Mutating a nanobody against a PTS lactose/cellobiose transporter subunit IIA

The target is the PTS lactose/cellobiose transporter subunit IIA from Bombilactobacillus mellis.

Target sequence: MDNKLITETAMKIIVHAGNARSLFHEIVKNNKQMDQELIINKIKEAEDELLKAHNIQTKLLQTEANGDKIVMTLLLSHAQDTLTEATMEEYVTKLFFNNREKIQ

Starting nanobody, numbered sequentially along the chain: QVKLQESGGGLVQPGESLTLSCAVSVRNLILFTLGWYRQAPGKQREMVASIDDGGNTNYLDSVKGRFTVSRDNTKNTVKLQMNSLKPEDTAIYYCNAVQKFVRGEDVYWGQGTQVTVSS

Predicted starting complex, target first:
Amino acid sequence: MDNKLITETAMKIIVHAGNARSLFHEIVKNNKQMDQELIINKIKEAEDELLKAHNIQTKLLQTEANGDKIVMTLLLSHAQDTLTEATMEEYVTKLFFNNREKIQ
Amino acid sequence: QVKLQESGGGLVQPGESLTLSCAVSVRNLILFTLGWYRQAPGKQREMVASIDDGGNTNYLDSVKGRFTVSRDNTKNTVKLQMNSLKPEDTAIYYCNAVQKFVRGEDVYWGQGTQVTVSS
């Protein structure tokens, strides 16, 4: 996989994962001003962005598994970090909605 | 921690009705798929009814037209209206909640409530 393609792929992951992270942040921060339908739709939008980032990552893993070498760059490493953060934000967002009580 | 508590089970005559209710202990129910399962003695647990976050329902063929699942996201409850009960409906009924993620899901179960339809 050449350097140009690695950079383009990393940037796509960063954009989609970043979009998902921003949407999850908006939901947790602003949920009191949102009706239930809006929350559901925003979650679906965030998860669609997260799925796009995951699909790109899966394609990279399949490319390497098929024998093509992938050089790990700093940008690609940052892409992986961003995707992990967005995945954790999905979990944190849903944990927020799961918890009825925060006080002992 | 997501907790589910069923109520409304009991002993009834054939042809009678029961309403099962399940309280789901969460801040907000809107992101869950909810359902009712049952397990008769010596049989495998089977899905009876489900209702997703958009209100779409699905039913076991043998209960269609007799059972109705509904949800109330303001009271954090899911209900199963059971009409025209038959001895074959005798089982422990379990409330179920599914929280889906892009990659994976979490599944939560209640402890069950007994429904007995005398023969």

All structures and binding changes here are computed predictions, not measurements.

The first variant, N28I in CDR1, is a better predicted binder than the starting nanobody. The asparagine touches only the target's F97, with which it shares a backbone hydrogen bond. Isoleucine loses that bond but lies against Q36, I39 and I40 as well as F97, while the binder's I30 and L31 give up some contacts. A branched hydrocarbon probably suits this largely nonpolar patch better than an amide does. N28I becomes the running best.

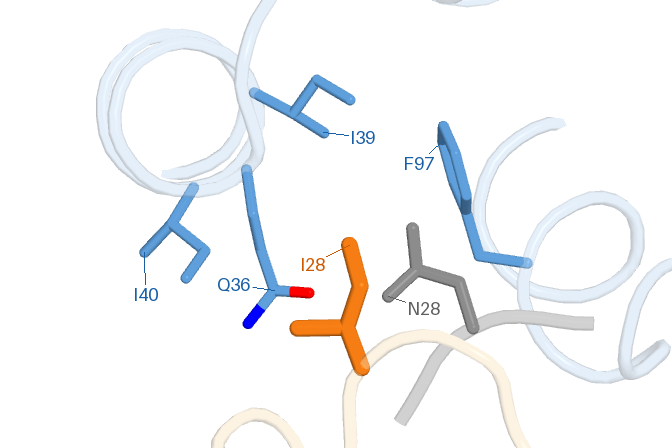
N28I beside target residues Q36, I39, I40 and F97, with the old side chain in gray, the new one in orange and the target's residues in blue. In every panel, a dashed line is a polar contact in that particular model; the text follows the consensus of the predictions, so the two can differ.

With R103H in CDR3, computed binding goes down. Like arginine, histidine rests against the target's H54 and hydrogen-bonds to it, and it also reaches the target's T87. Next door, the binder's V102 loses touch with the target's E47, so the stiffer ring may shift the loop unfavorably. R103 stays.

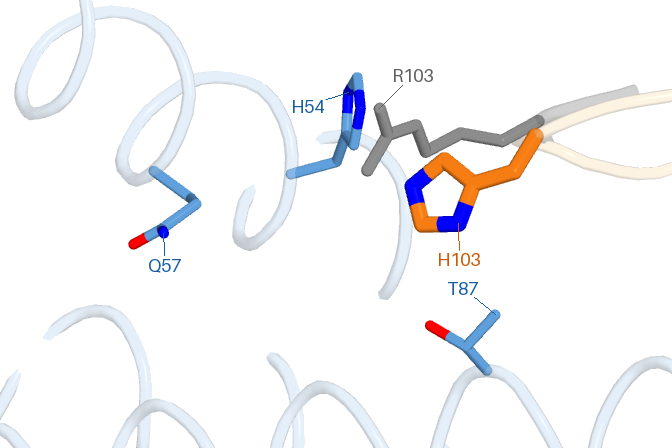
R103H with target residues H54, Q57 and T87.

V102Y/Y108T, both in CDR3, leaves computed binding about the same. Valine nestles among the target's E47, L50, L51 and E90. Tyrosine keeps the backbone hydrogen bond to E90 but trades those side-chain contacts for H54, and threonine loses the hydrogen bond Y108 makes to the target's N98. The two mutations could be individually neutral or could offset each other. Neither is kept.

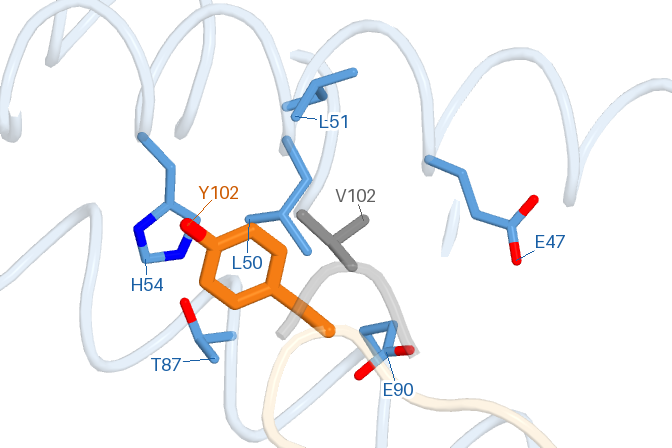
V102Y with target residues E47, L50, L51, H54, T87 and E90.

F32Q/V102H, spanning CDR1 and CDR3, is a much poorer predicted binder. In the running best, F32 only grazes the target's N98, while V102 has the contacts just described. The variant cannot be placed reliably on the target, so its new contacts are unknown. Both mutations make a nonpolar side chain polar, and either could be responsible. The pair is dropped.

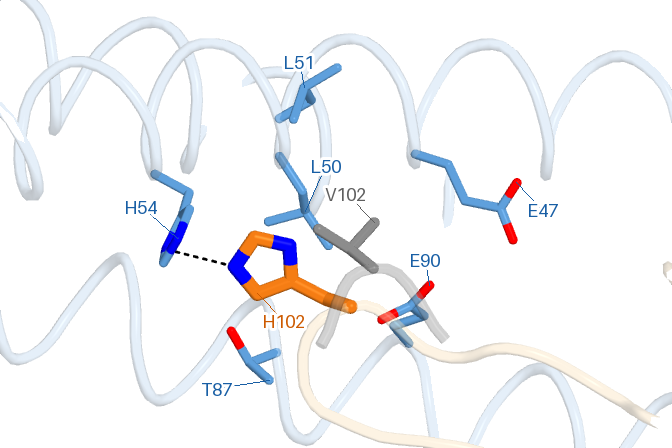
V102H with target residues E47, L50, L51, H54, T87 and E90.

Computed binding goes up with F101Y/R103M in CDR3. Tyrosine lies against the target's E90, Y91 and K94, just as phenylalanine does. Methionine stays against the target's H54 but loses arginine's hydrogen bond. The added hydroxyl may suit its polar surroundings, or an uncharged, flexible chain may sit better on H54, but the contacts do not show which matters. Both mutations join N28I in the running best.

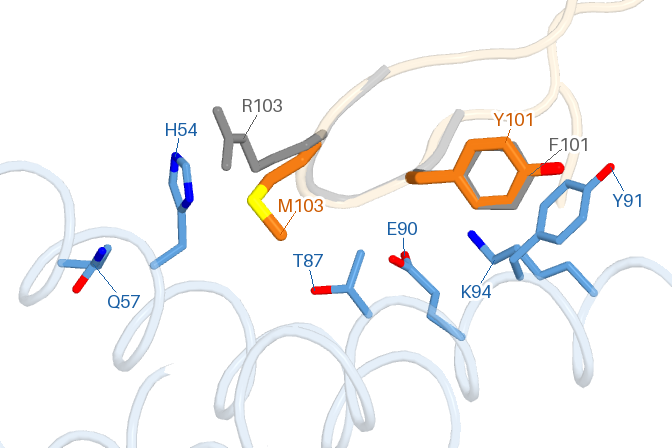
F101Y/R103M with target residues H54, Q57, T87, E90, Y91 and K94.

Q99Y in CDR3 gives a poorer predicted binder. Glutamine leans on the target's K94 and hydrogen-bonds to N98. Tyrosine touches both, but its hydrogen bond goes to the backbone of K94 instead. The slimmer amide and its bond to N98 seem the better fit, and Q99 is retained.

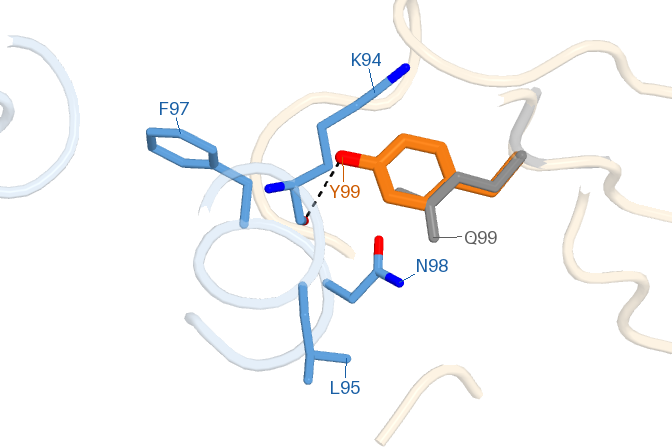
Q99Y with target residues K94, L95, F97 and N98.

For L31D in CDR1, computed binding goes up. Leucine by now touches only the target's I43, whereas aspartate forms salt bridges with the target's K44 and K94. Pairing with these lysines likely outweighs the like charge of the target's E47 nearby. The loop also resettles: the binder's I28 gains a backbone hydrogen bond with F97, and I30 moves from the target's I40 to I43 and K94. The running best is now N28I/L31D/F101Y/R103M.

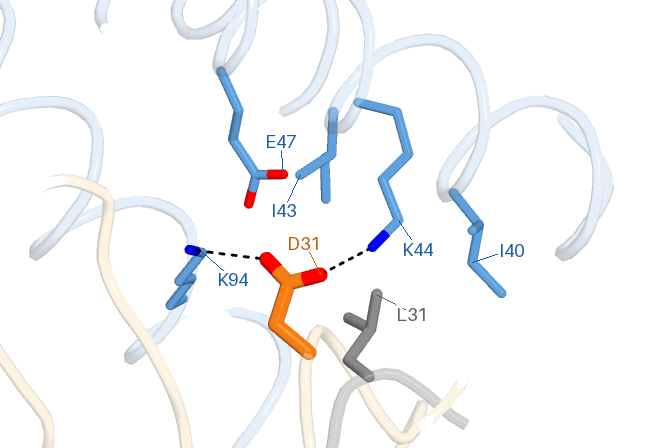
L31D with target residues I40, I43, K44, E47 and K94.

The CDR1 variant R27N is a poorer predicted binder. Arginine stretches along the target's F96 and F97, hydrogen-bonds to its N31 and makes a backbone bond with F97. Asparagine instead bonds to the backbone of the target's N98 and R100, and the binder's I28 comes away from Q36 and I39. The long side chain appears to hold CDR1 in position, so R27 stays.

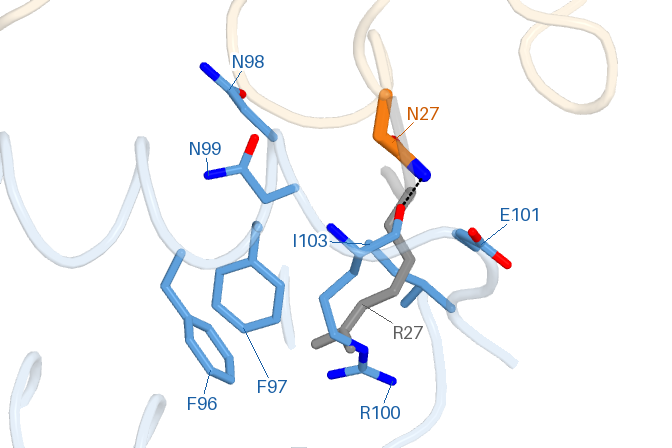
R27N with target residues F96, F97, N98, N99, R100, E101 and I103.

With V26Y/Y101L, in CDR1 and CDR3, computed binding goes down sharply. Valine sits against the target's N98, while the bulkier tyrosine only brushes F97, N98 and R100. Leucine at 101 keeps the target's E90 and Y91 but loses K94, and the binder's framework residue N73 loses its backbone hydrogen bond to the target's Q36. Either mutation could account for the drop, and both are discarded.

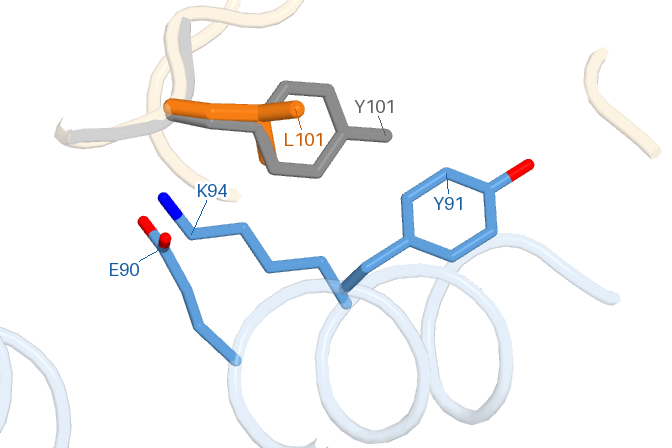
Y101L with target residues E90, Y91 and K94.

Y101H/D106F, both in CDR3, makes a poorer predicted binder. Histidine touches the same target residues as tyrosine, E90, Y91 and K94, and position 106 has no lasting contact before or after. The contacts therefore do not explain the result, though a smaller ring or a change in loop shape might. The running best is unchanged.

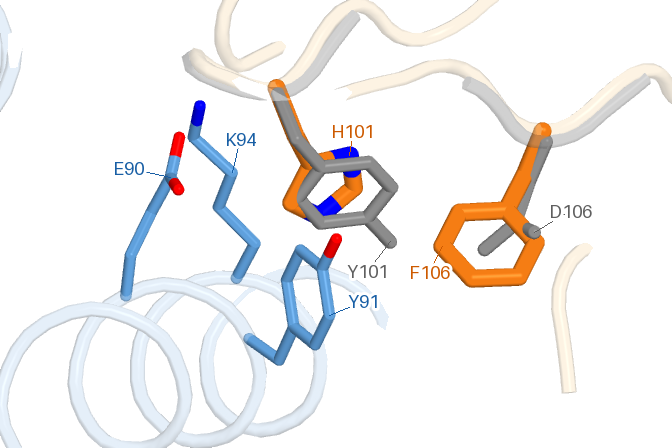
Y101H/D106F with target residues E90, Y91 and K94.

Computed binding goes down with V26S/I30A in CDR1. Serine stays against the target's N98 and adds a hydrogen bond to it. Alanine gives up isoleucine's contacts with the target's I43, K94 and F97, instead touching I40 and bonding through its backbone to Q36. The binder's I28 also loses Q36, I39 and its backbone bond with F97. Lost nonpolar contact is a plausible cause, although the mutations cannot be separated. Neither is carried forward.

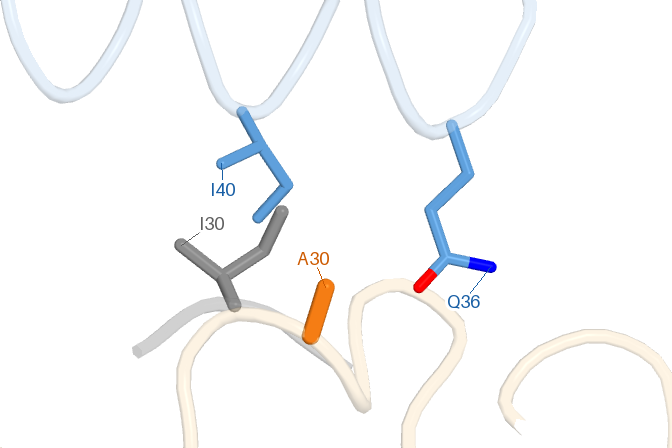
I30A with target residues Q36 and I40, the old binder laid onto the new pose.

F32S in CDR1 is a far poorer predicted binder. Phenylalanine makes only glancing contact with the target's N98, and serine makes no stable contact. Elsewhere, the binder's I30 loses the target's K94, and N73 loses its bond to Q36. So large an effect from so marginal a contact suggests that F32 supports the binder's own loop structure. It is retained.

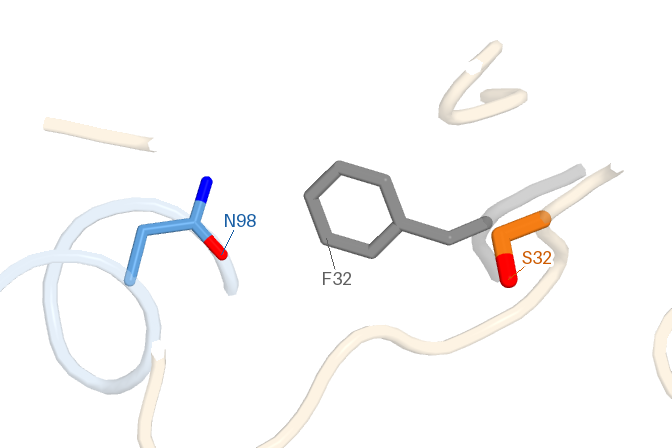
F32S with target residue N98.

Computed binding is essentially unchanged by I28Y in CDR1. Tyrosine keeps isoleucine's contacts with the target's Q36, I39 and F97, including the backbone bond. It loses I40, which the binder's I30 picks up while letting go of F97. The patch seems to accept either an aliphatic or an aromatic side chain. With no gain, I28 stays.

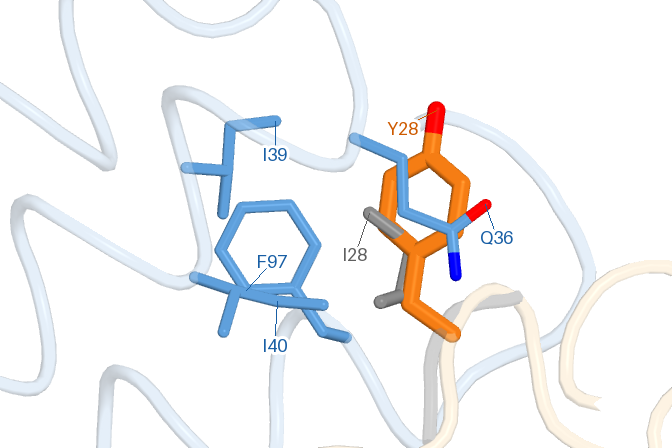
I28Y with target residues Q36, I39, I40 and F97.

With D53S in CDR2, the nanobody is a poorer predicted binder. Aspartate forms a salt bridge with the target's K44, whereas serine has no persistent contact. CDR1 shifts too, with I28 losing its backbone bond to the target's F97 and I30 leaving I43 and K94. The charge pair probably helps anchor the pose, and D53 is kept.

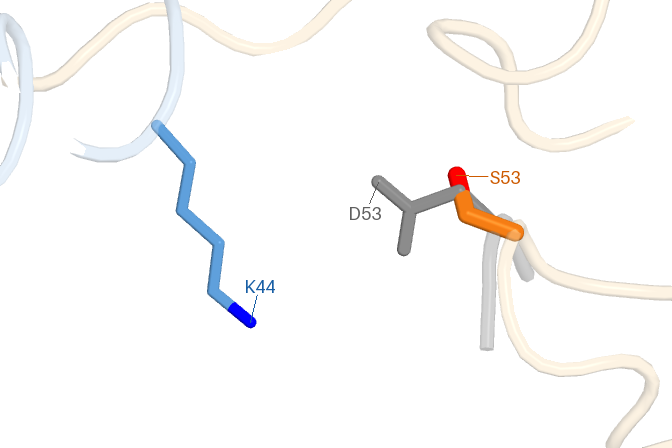
D53S with target residue K44.

I28R in CDR1 sends computed binding down steeply. Isoleucine covers the target's Q36, I39, I40 and F97, but the arginine variant has no dependable pose from which to read contacts. Since isoleucine and tyrosine both fare better here than asparagine or arginine, a charged group is probably ill suited to this nonpolar patch. The mutation is dropped.

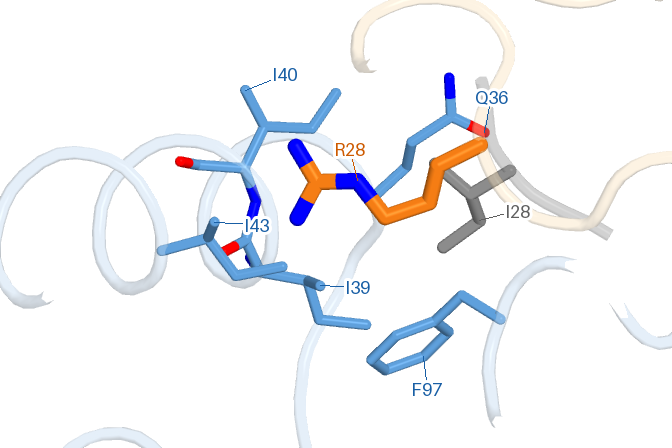
I28R with target residues Q36, I39, I40, I43 and F97, the variant laid onto the earlier design's pose.

The CDR1 variant F32Y is a much poorer predicted binder. Tyrosine presses more fully against the target's N98 than phenylalanine does, but the binder's V2 and V26 lose N98, and the backbone bond from R27 moves from the target's F97 to N98. Even an added hydroxyl seems to disturb the loop. As serine is also costly here, the position appears to need a fully nonpolar side chain, and F32 stays.

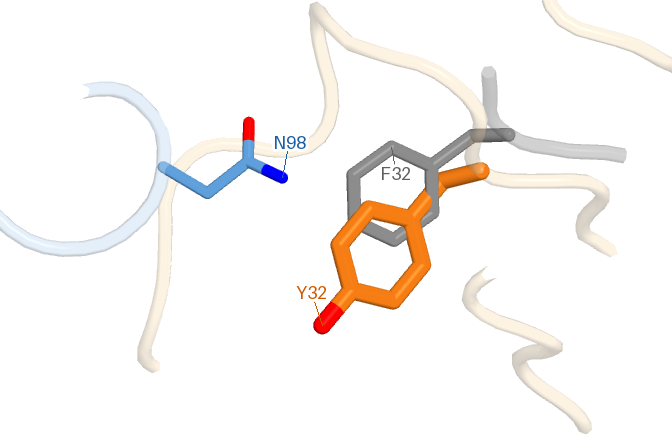
F32Y with target residue N98.

The best design overall is N28I/L31D/F101Y/R103M, a far better predicted binder than the starting nanobody, with a confidently modelled interface.

Final sequence: QVKLQESGGGLVQPGESLTLSCAVSVRILIDFTLGWYRQAPGKQREMVASIDDGGNTNYLDSVKGRFTVSRDNTKNTVKLQMNSLKPEDTAIYYCNAVQKYVMGEDVYWGQGTQVTVSS

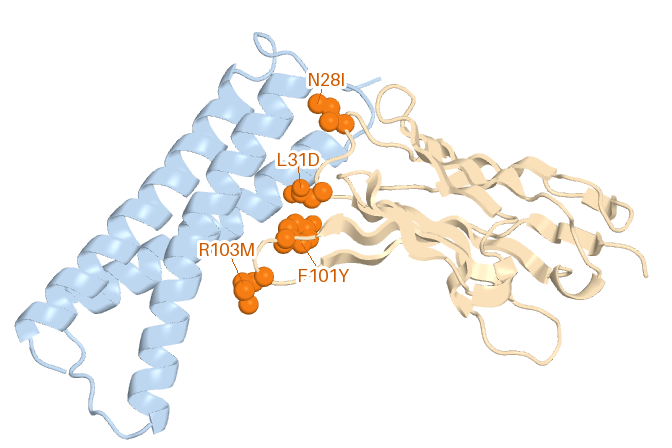
The whole final complex, with the target in pale blue, the binder in pale orange and the side chains that differ from the start as orange spheres.

Against this target, the predictions favor nonpolar contact alongside well-placed negative charge. The target's Q36, I39, I40 and F97 take a hydrophobic side chain at binder position 28, with isoleucine and tyrosine faring about equally. The target's K44 and K94 favor acidic partners, with D31 reaching both and D53 pairing with K44. The long R27 is preferred along the target's F96 and F97, Q99 beside its N98, and phenylalanine at binder position 32, probably as structural support.

The best design also sets I30 against the target's I43, K94 and F97, Y101 against E90, Y91 and K94, V102 against L50 and L51, and M103 against H54. These choices are less certain because they were tested mostly in pairs. The predictions argue against arginine at binder position 28, serine or tyrosine at 32, asparagine at 27, serine at 53, tyrosine at 99 and histidine at 103. They also discourage adding a local contact at the cost of pulling CDR1 away from its existing ones.